# A helical minibinder on the strands of a YceI-like protein

The starting design was a 92-residue minibinder that laid its first and third helices against the β-strands of its target, a lipid/polyisoprenoid-binding YceI-like domain-containing protein from Pedobacter. All structures and effects on binding described here were computed, and none was measured.

Target sequence: MKYLALIFSIISLPLWLQAQNFKTDKLSVHFYAAAPVADIDALTNSANATLDIKRKEIKVSIAISSFSFKKALMQQHFNEKYIESDKYPMASFKGNFKDDLSNKPDGTYLIYVEGKFNLHGVDVQQVIPCKITLQKNIISVNSTFILNTKDFKIEPPKILGKPIGEKIEVTVNGSLNKVSN

Starting binder sequence: NALRERLVRRIRKLQRQLMEIMFRRQRRRRRRRRRRDGNDDDDDDFADALDDADPDDNDDDDDAEDKRDERKIRKLMDKIQKLQKKLRKLSK

The predicted pose of the binder on its target:
Amino acid sequence: MKYLALIFSIISLPLWLQAQNFKTDKLSVHFYAAAPVADIDALTNSANATLDIKRKEIKVSIAISSFSFKKALMQQHFNEKYIESDKYPMASFKGNFKDDLSNKPDGTYLIYVEGKFNLHGVDVQQVIPCKITLQKNIISVNSTFILNTKDFKIEPPKILGKPIGEKIEVTVNGSLNKVSN
Amino acid sequence: NALRERLVRRIRKLQRQLMEIMFRRQRRRRRRRRRRDGNDDDDDDFADALDDADPDDNDDDDDAEDKRDERKIRKLMDKIQKLQKKLRKLSK
């Protein structure tokens, strides 16, 4: 009986690990920066995201090579001159929110995530807004925020003595599915 | 710690304003595309219909609102970035 109770206790430890992880490998991320000559307009639909309700944690990872541009020259310019994708092939974000989503009914909520972006090999702390829509086994996310290329030591080309693409509008959309654990 | 919390609250307020303006800009761009393209089996029609509660929306007003919103977006971006930098200094 004593050894059976110990084994049963060991087996029960993973139960809190089964709670409420949500994942996608199809997160949409859009980078837009207005520029006098040509806008930077990059889209991926294959970013990875996880949301852990108990740990109140969001993680996102993006392969830079997954970004699509309408024009090949703009894609080459982005990869070689802005992000240096051969050296820094991944972008990531890891952050926490304070909201307890396990106790909220289905619906839409605005939360704020404090976390670190890694882009161009540089970590930058930011507070990011996120609209969360709870619907059974799906969590949908929508976020719009800005990044400054100088914070990431990105030196965009200059026209008439001013940097191009200094401020990047980022739009994130996707649905995360509950992980069956 | 009180200063950190005040900065976070102000950042949150400005970010909410930015999201509202960007969402409004997106709705106008969807309506303009739909009117121009003749609604060619776009699954977003239901969302646009819910967003089109204002009968005064037309292309001329949309152009003026786009310019006004772009100015507001730039100002909000600048304010948010300054506050984010201040917050990062407190976290060092």

Along helix 1, the binder's I11, R12, Q15, R16 and M19 covered a largely nonpolar patch formed by the target's L110, Y112, V127 and P129. Beyond it, M22 rested on the target's T144 and E169, while R4 and R25 made salt bridges to E114 and E169, respectively. From helix 3, M77 and Q81 lay against the target's I146, D78 paired with K167, and Q84 and R88 hydrogen-bonded to the backbone of the strand carrying Q125 and V127.

Each variant was made from the best design so far, called the baseline, and compared with it. Mutations were always in the binder, and every residue mentioned with a number of 98 or higher belonged to the target.

## The face of helix 1

The first variant, L18→I, altered a leucine that only grazed the target's I146. It was expected to reduce affinity sharply, and no reliable bound structure emerged. So faint a contact did not explain the loss. Isoleucine branches at its β-carbon and favors helices less than leucine does, so it may have disturbed the binder's own packing.

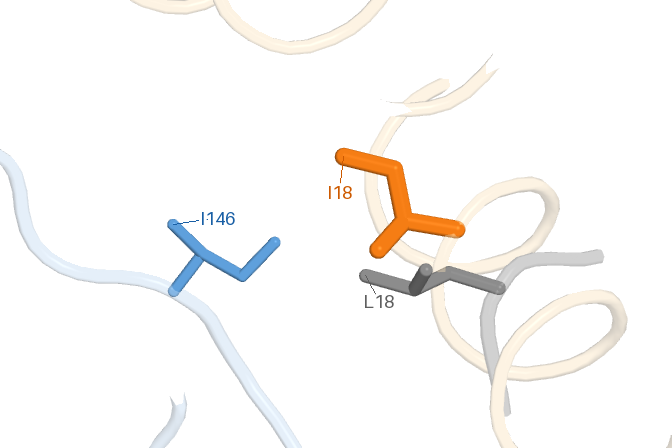
L18→I beside the target's I146, with the old side chain in gray, the new one in orange and target residues in blue. Dashes in these pictures mark polar contacts in a single prediction; the text follows the consensus of the predictions, so the two can differ.

R16→F put an aromatic ring in place of an arginine that lay against the target's L110. Predicted affinity fell, and the binder could not be placed with confidence. Although phenylalanine is a natural partner for leucine, its rigid ring may have fitted poorly where a flexible chain had been.

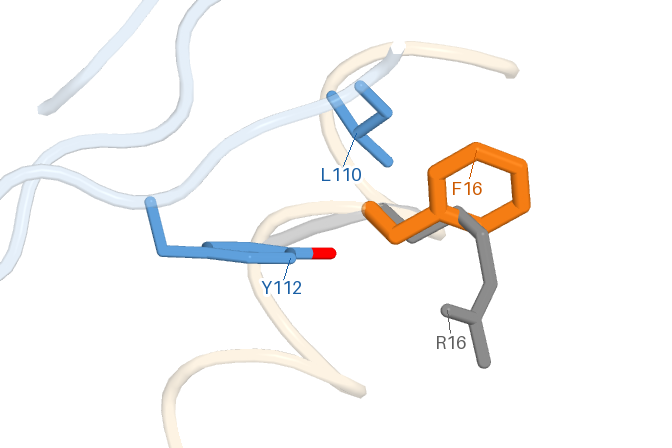
R16→F with the target's L110 and Y112.

In Q15→E, an acid replaced the glutamine that rested on the target's P129 and hydrogen-bonded to the backbone of V127. This mutation was expected to reduce affinity, and it left the binding mode uncertain. Glutamate has nearly the same shape as glutamine, which suggested that the cost lay in bringing a charge onto a nonpolar patch.

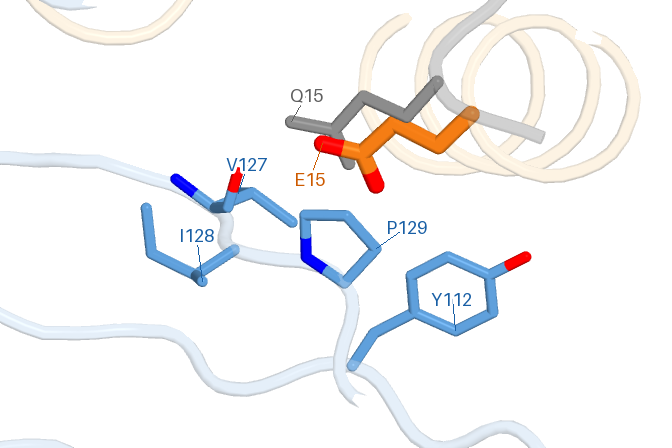
Q15→E among the target's Y112, V127, I128 and P129.

R16→A cut the arginine lying on the target's L110 back to a methyl group. Affinity was expected to stay about the same, so the starting design remained the baseline. The alanine only brushed L110 and Y112. The arginine's contact was apparently dispensable, and the earlier phenylalanine had more likely suffered from its own shape than from the loss of that contact.

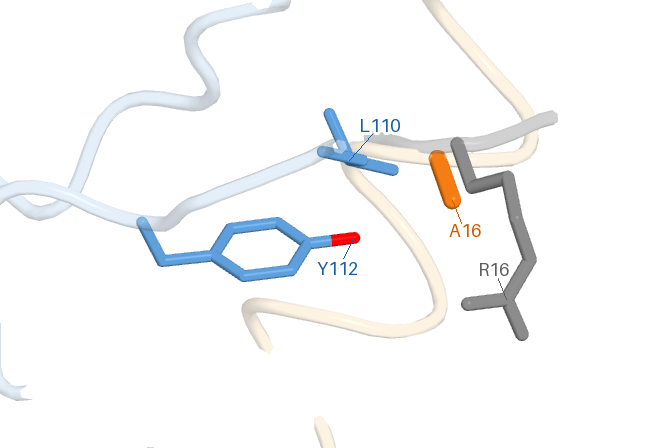
R16→A near the target's L110 and Y112.

## Polar contacts around the interface

R88→Y changed a helix 3 arginine that lay along the target's V124 and Q125, hydrogen-bonded to the Q125 backbone and formed a salt bridge with D151. A large reduction in affinity was predicted, with no dependable model of the complex. Tyrosine can donate a hydrogen bond, but it lacks the charge and flexible reach that probably let arginine serve both the strand and the aspartate.

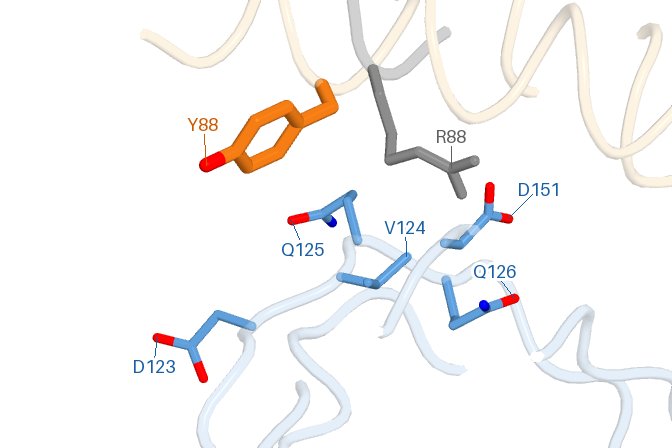
R88→Y with the target's D123, V124, Q125, Q126 and D151.

Near the far end of helix 1, R25→N removed the arginine paired with the target's E169. The variant was expected to bind less tightly, and its position on the target was unresolved. A short, neutral asparagine presumably could not replace the salt bridge, which may also have offset the binder's own E70, close to the same glutamate.

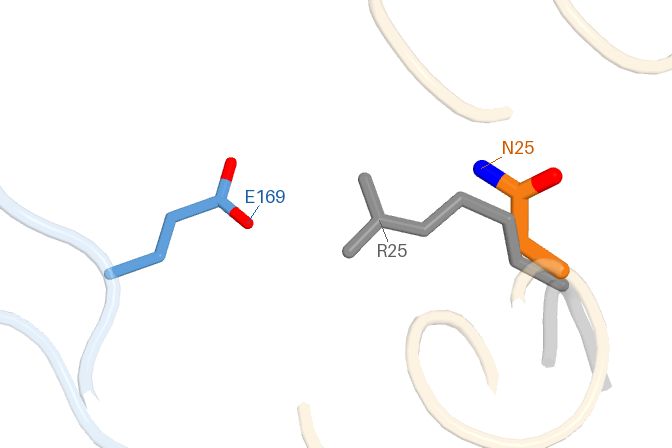
R25→N opposite the target's E169.

Q81→D shortened and charged a helix 3 residue that had leaned on the target's I146 and hydrogen-bonded to its backbone. The mutation was expected to enhance affinity greatly, and this variant became the baseline. The aspartate hydrogen-bonded to the target's N148 and nestled against N148 and K167. A short acceptor may have suited the asparagine, with the nearby lysine easing the added negative charge. The aspartate also lay close to the like-charged D151, however, so the contacts only partly explained the size of the gain.

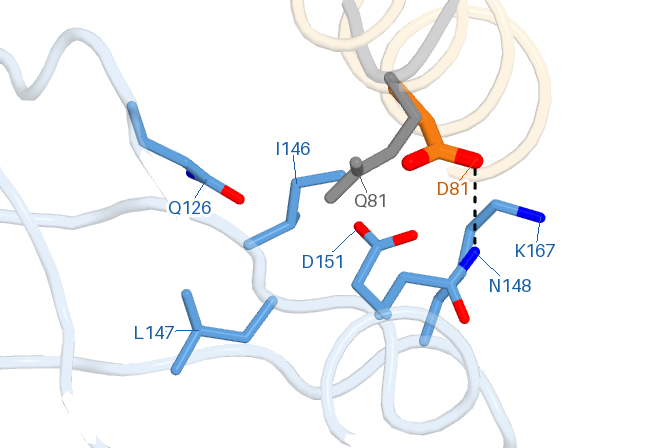
Q81→D among the target's Q126, I146, L147, N148, D151 and K167.

The pair R4→D/F46→M reversed the charge of the arginine bridging to the target's E114 and replaced a helix 2 phenylalanine that had no lasting target contact. Together they were expected to reduce affinity. Neither new residue held on to the target, although the binder's R12 took up a salt bridge with E114. Losing the original ion pair was a plausible cause, but an effect of position 46 on the binder's fold could not be excluded.

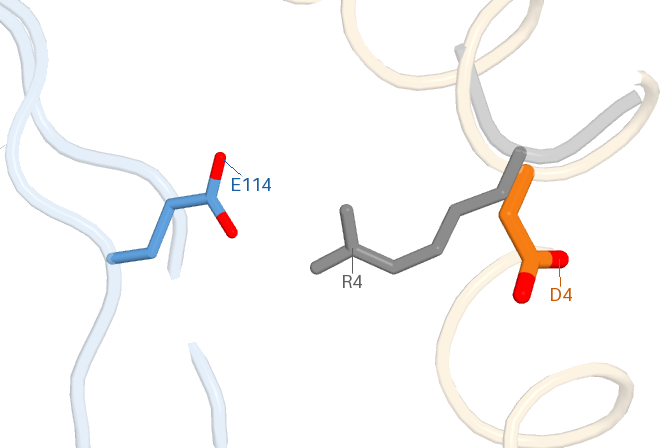
R4→D near the target's E114.

## Around the target's V127 and I146

Q15→S/L87→P altered both helices near the target's V127, where Q15 bonded to the backbone and L87 made only glancing contact. Predicted affinity dropped steeply, and no trustworthy arrangement of the two proteins was found. Serine would cover less of the patch, while proline, lacking a backbone NH, could have broken the end of helix 3. Either or both may have been responsible.

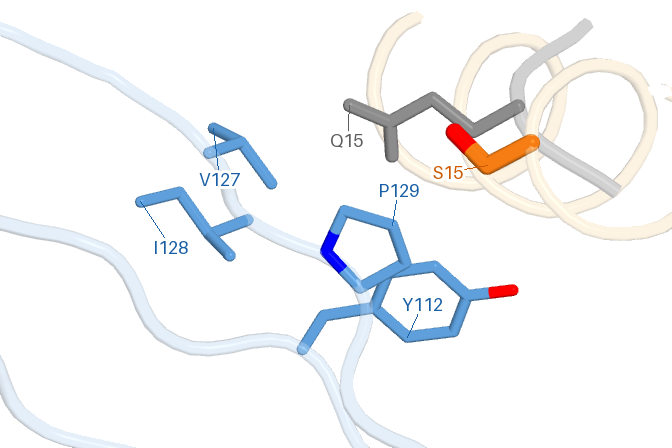
Q15→S with the target's Y112, V127, I128 and P129.

Q15→L/R30→K exchanged the same glutamine, with its hydrogen bond to V127 and its contact with P129, and swapped one basic residue for another at a position that did not engage the target. An enhancement of affinity was expected, and both mutations entered the baseline. L15 packed against the target's Y112, V127, I128 and P129, and the binder's I11 regained its contact with V127, while K30 stayed free of the target. Broader nonpolar burial probably outweighed the lost hydrogen bond, although the leucine was never tested alone.

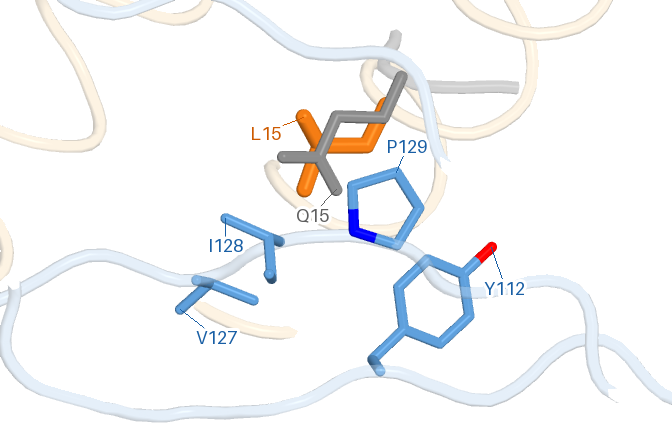
Q15→L among the target's Y112, V127, I128 and P129.

Elsewhere on helix 3, D69→H replaced an aspartate with no persistent target contact. Affinity was expected to be essentially unchanged, and the mutation was not kept. The histidine also stayed clear of the target, consistent with a position outside the interface.

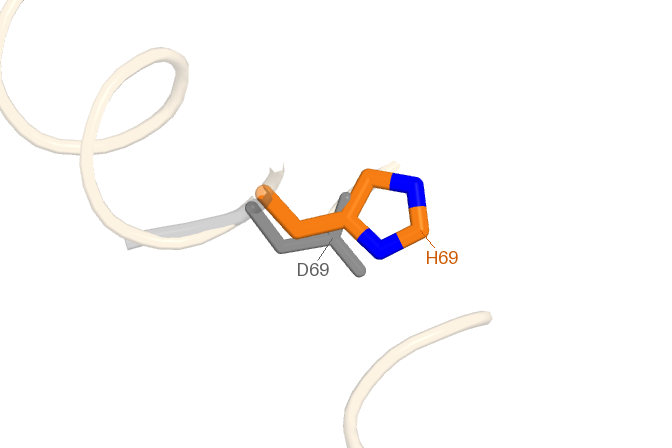
D69→H, with no target residue close enough to be drawn.

M77→F introduced a ring where methionine had lain across the target's I146 and K167. It was expected to enhance affinity and was carried forward. F77 kept both partners and added N148 and E166. On helix 1, L18 settled onto the target's I146, and M22 onto F145 and I146. In exchange, the binder lost the salt bridge from D78 to K167 and the packing of D81 on N148 and K167. The broad ring seemed to organize a tighter nonpolar cluster around I146, worth more than the contacts given up.

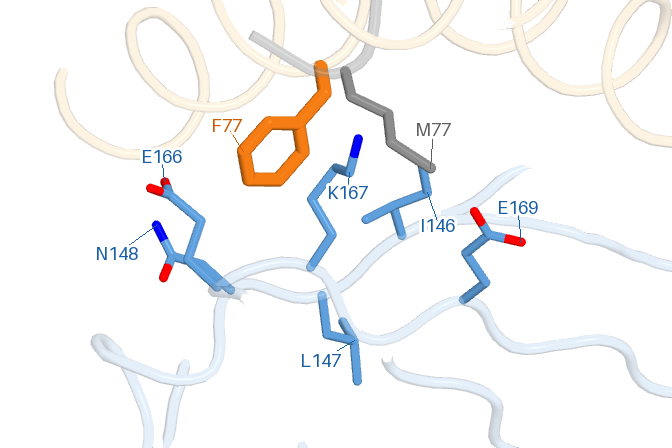
M77→F with the target's I146, L147, N148, E166, K167 and E169.

## The tyrosine patch and the charged rim

R12→M/R88→L made two arginines nonpolar. R12 had packed on the target's Y112, shared a backbone hydrogen bond with it and paired with E114, despite lying near the like-charged K98. R88 had bonded to the Q125 backbone and to Q126, and paired with D151. The variant was expected to reduce affinity severely. The binder adopted a different pose, in which M12 just reached the target's T144 and L88 lay on Q125 and V127. The arginines' polar contacts had probably helped fix the alignment of the helices, though their separate shares were unknown.

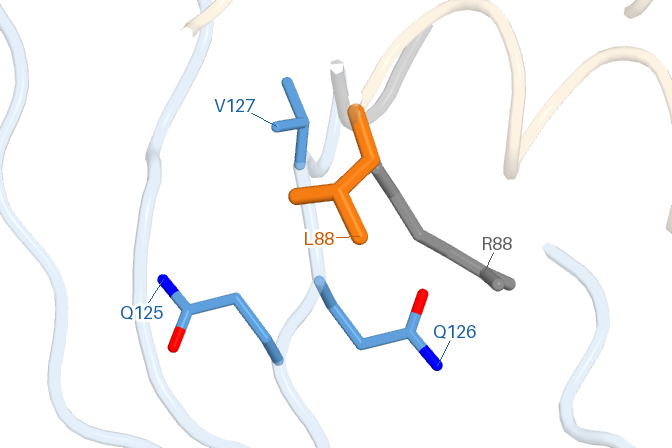
R88→L with the target's Q125, Q126 and V127, the old binder laid onto the new pose.

L15→D/R16→Y changed the leucine covering the target's Y112, V127, I128 and P129, along with the arginine on L110. Here the computed affinity was far lower than the baseline's. D15 retained only P129, and Y16 found no stable partner. Farther along helix 1, M19, M22 and F23 lost their contacts with the target's K131, F145 and N142, respectively, while R4 came near the like-charged K98. An acid at position 15 and an aromatic ring at 16 had each been unfavorable before, so both may have contributed.

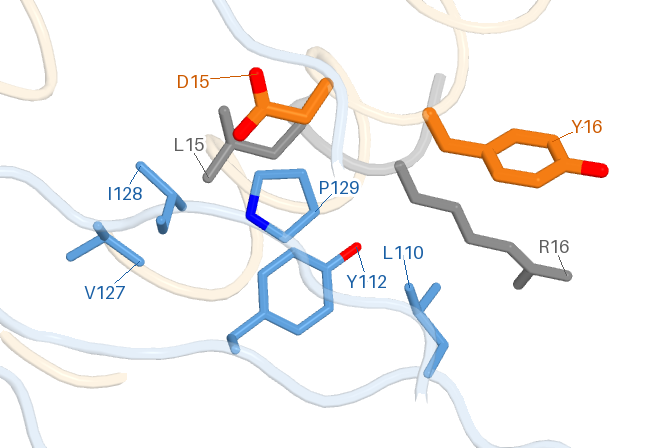
L15→D/R16→Y over the target's L110, Y112, V127, I128 and P129.

E20→L substituted a helix 1 glutamate that made no sustained contact with the target. No appreciable change in affinity was expected, and the baseline stood. The leucine found no partner either, and the neighboring M19 slipped off the target's K131. Added hydrophobicity seemed to offer little without a surface to bury it against.

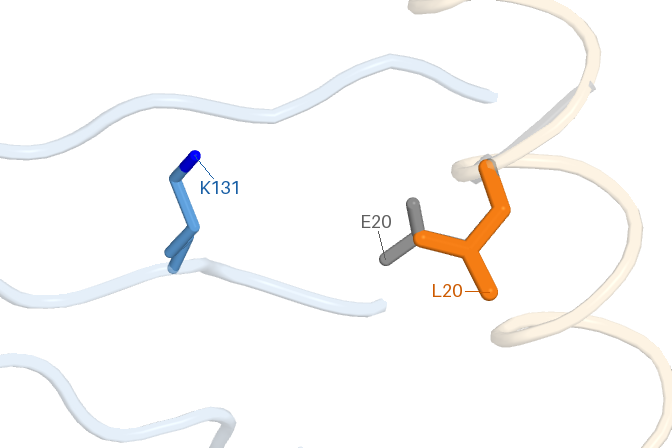
E20→L near the target's K131.

E5→R/K85→E reversed two charges that had formed salt bridges, E5 with the target's K98 and K85 with D151. The double reversal was expected to leave affinity much as it was, and it was not adopted. Neither new residue made a steady contact, while D81 packed on the target's N148 again. These peripheral ion pairs may have been worth little, as is common for salt bridges exposed to water.

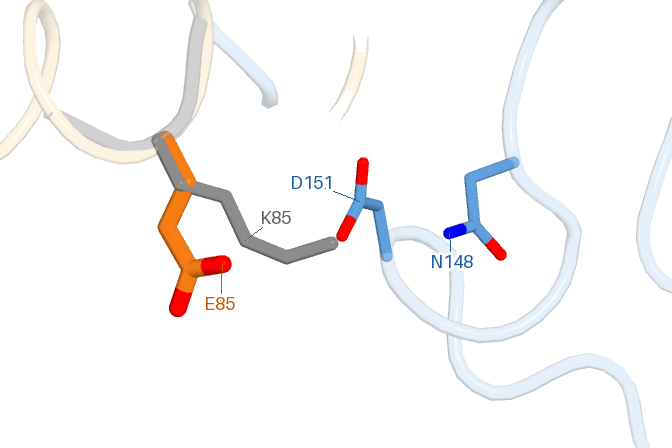
K85→E near the target's N148 and D151.

## The whole interface

The best design carried Q15→L/R30→K/M77→F/Q81→D. Its interface was modelled with confidence, and it was expected to bind far more tightly than the starting design.

Final binder sequence: NALRERLVRRIRKLLRQLMEIMFRRQRRRKRRRRRRDGNDDDDDDFADALDDADPDDNDDDDDAEDKRDERKIRKLFDKIDKLQKKLRKLSK

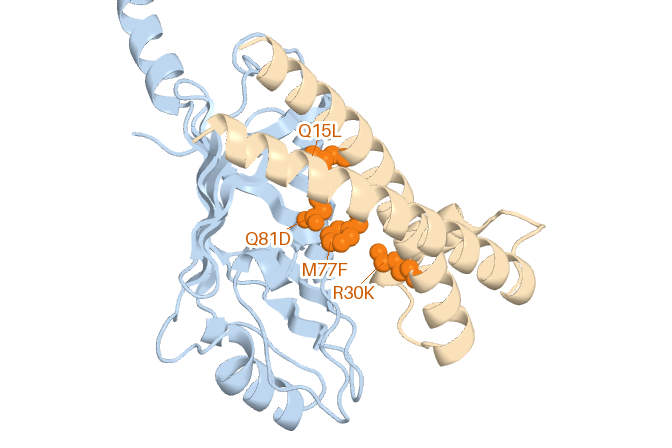
The final complex, with the target in pale blue, the binder in pale orange and the side chains that differ from the start as orange spheres.

The predictions favored two nonpolar anchors on this target: leucine at binder position 15, over Y112, V127, I128 and P129, and phenylalanine at 77, joined by L18 and M22 around I146. Beside the second anchor, they strongly favored aspartate over glutamine at 81, where it could accept a hydrogen bond from N148. They also supported keeping arginine at 88 for the Q125 strand and D151, and at 25 for E169. The case for the arginines at 4 and 12, near E114, rested only on double mutations.

Positions 20 and 69 tolerated the substitutions tried, 16 accepted alanine, and the charges at 5 and 85 could be reversed together with little predicted effect. The predictions argued against an acid at 15, an aromatic ring at 16, isoleucine at 18, tyrosine or leucine at 88 and, less certainly, proline within helix 3. Overall, they favored well-fitted nonpolar side chains on the target's nonpolar patches, held in register by a few well-placed polar contacts.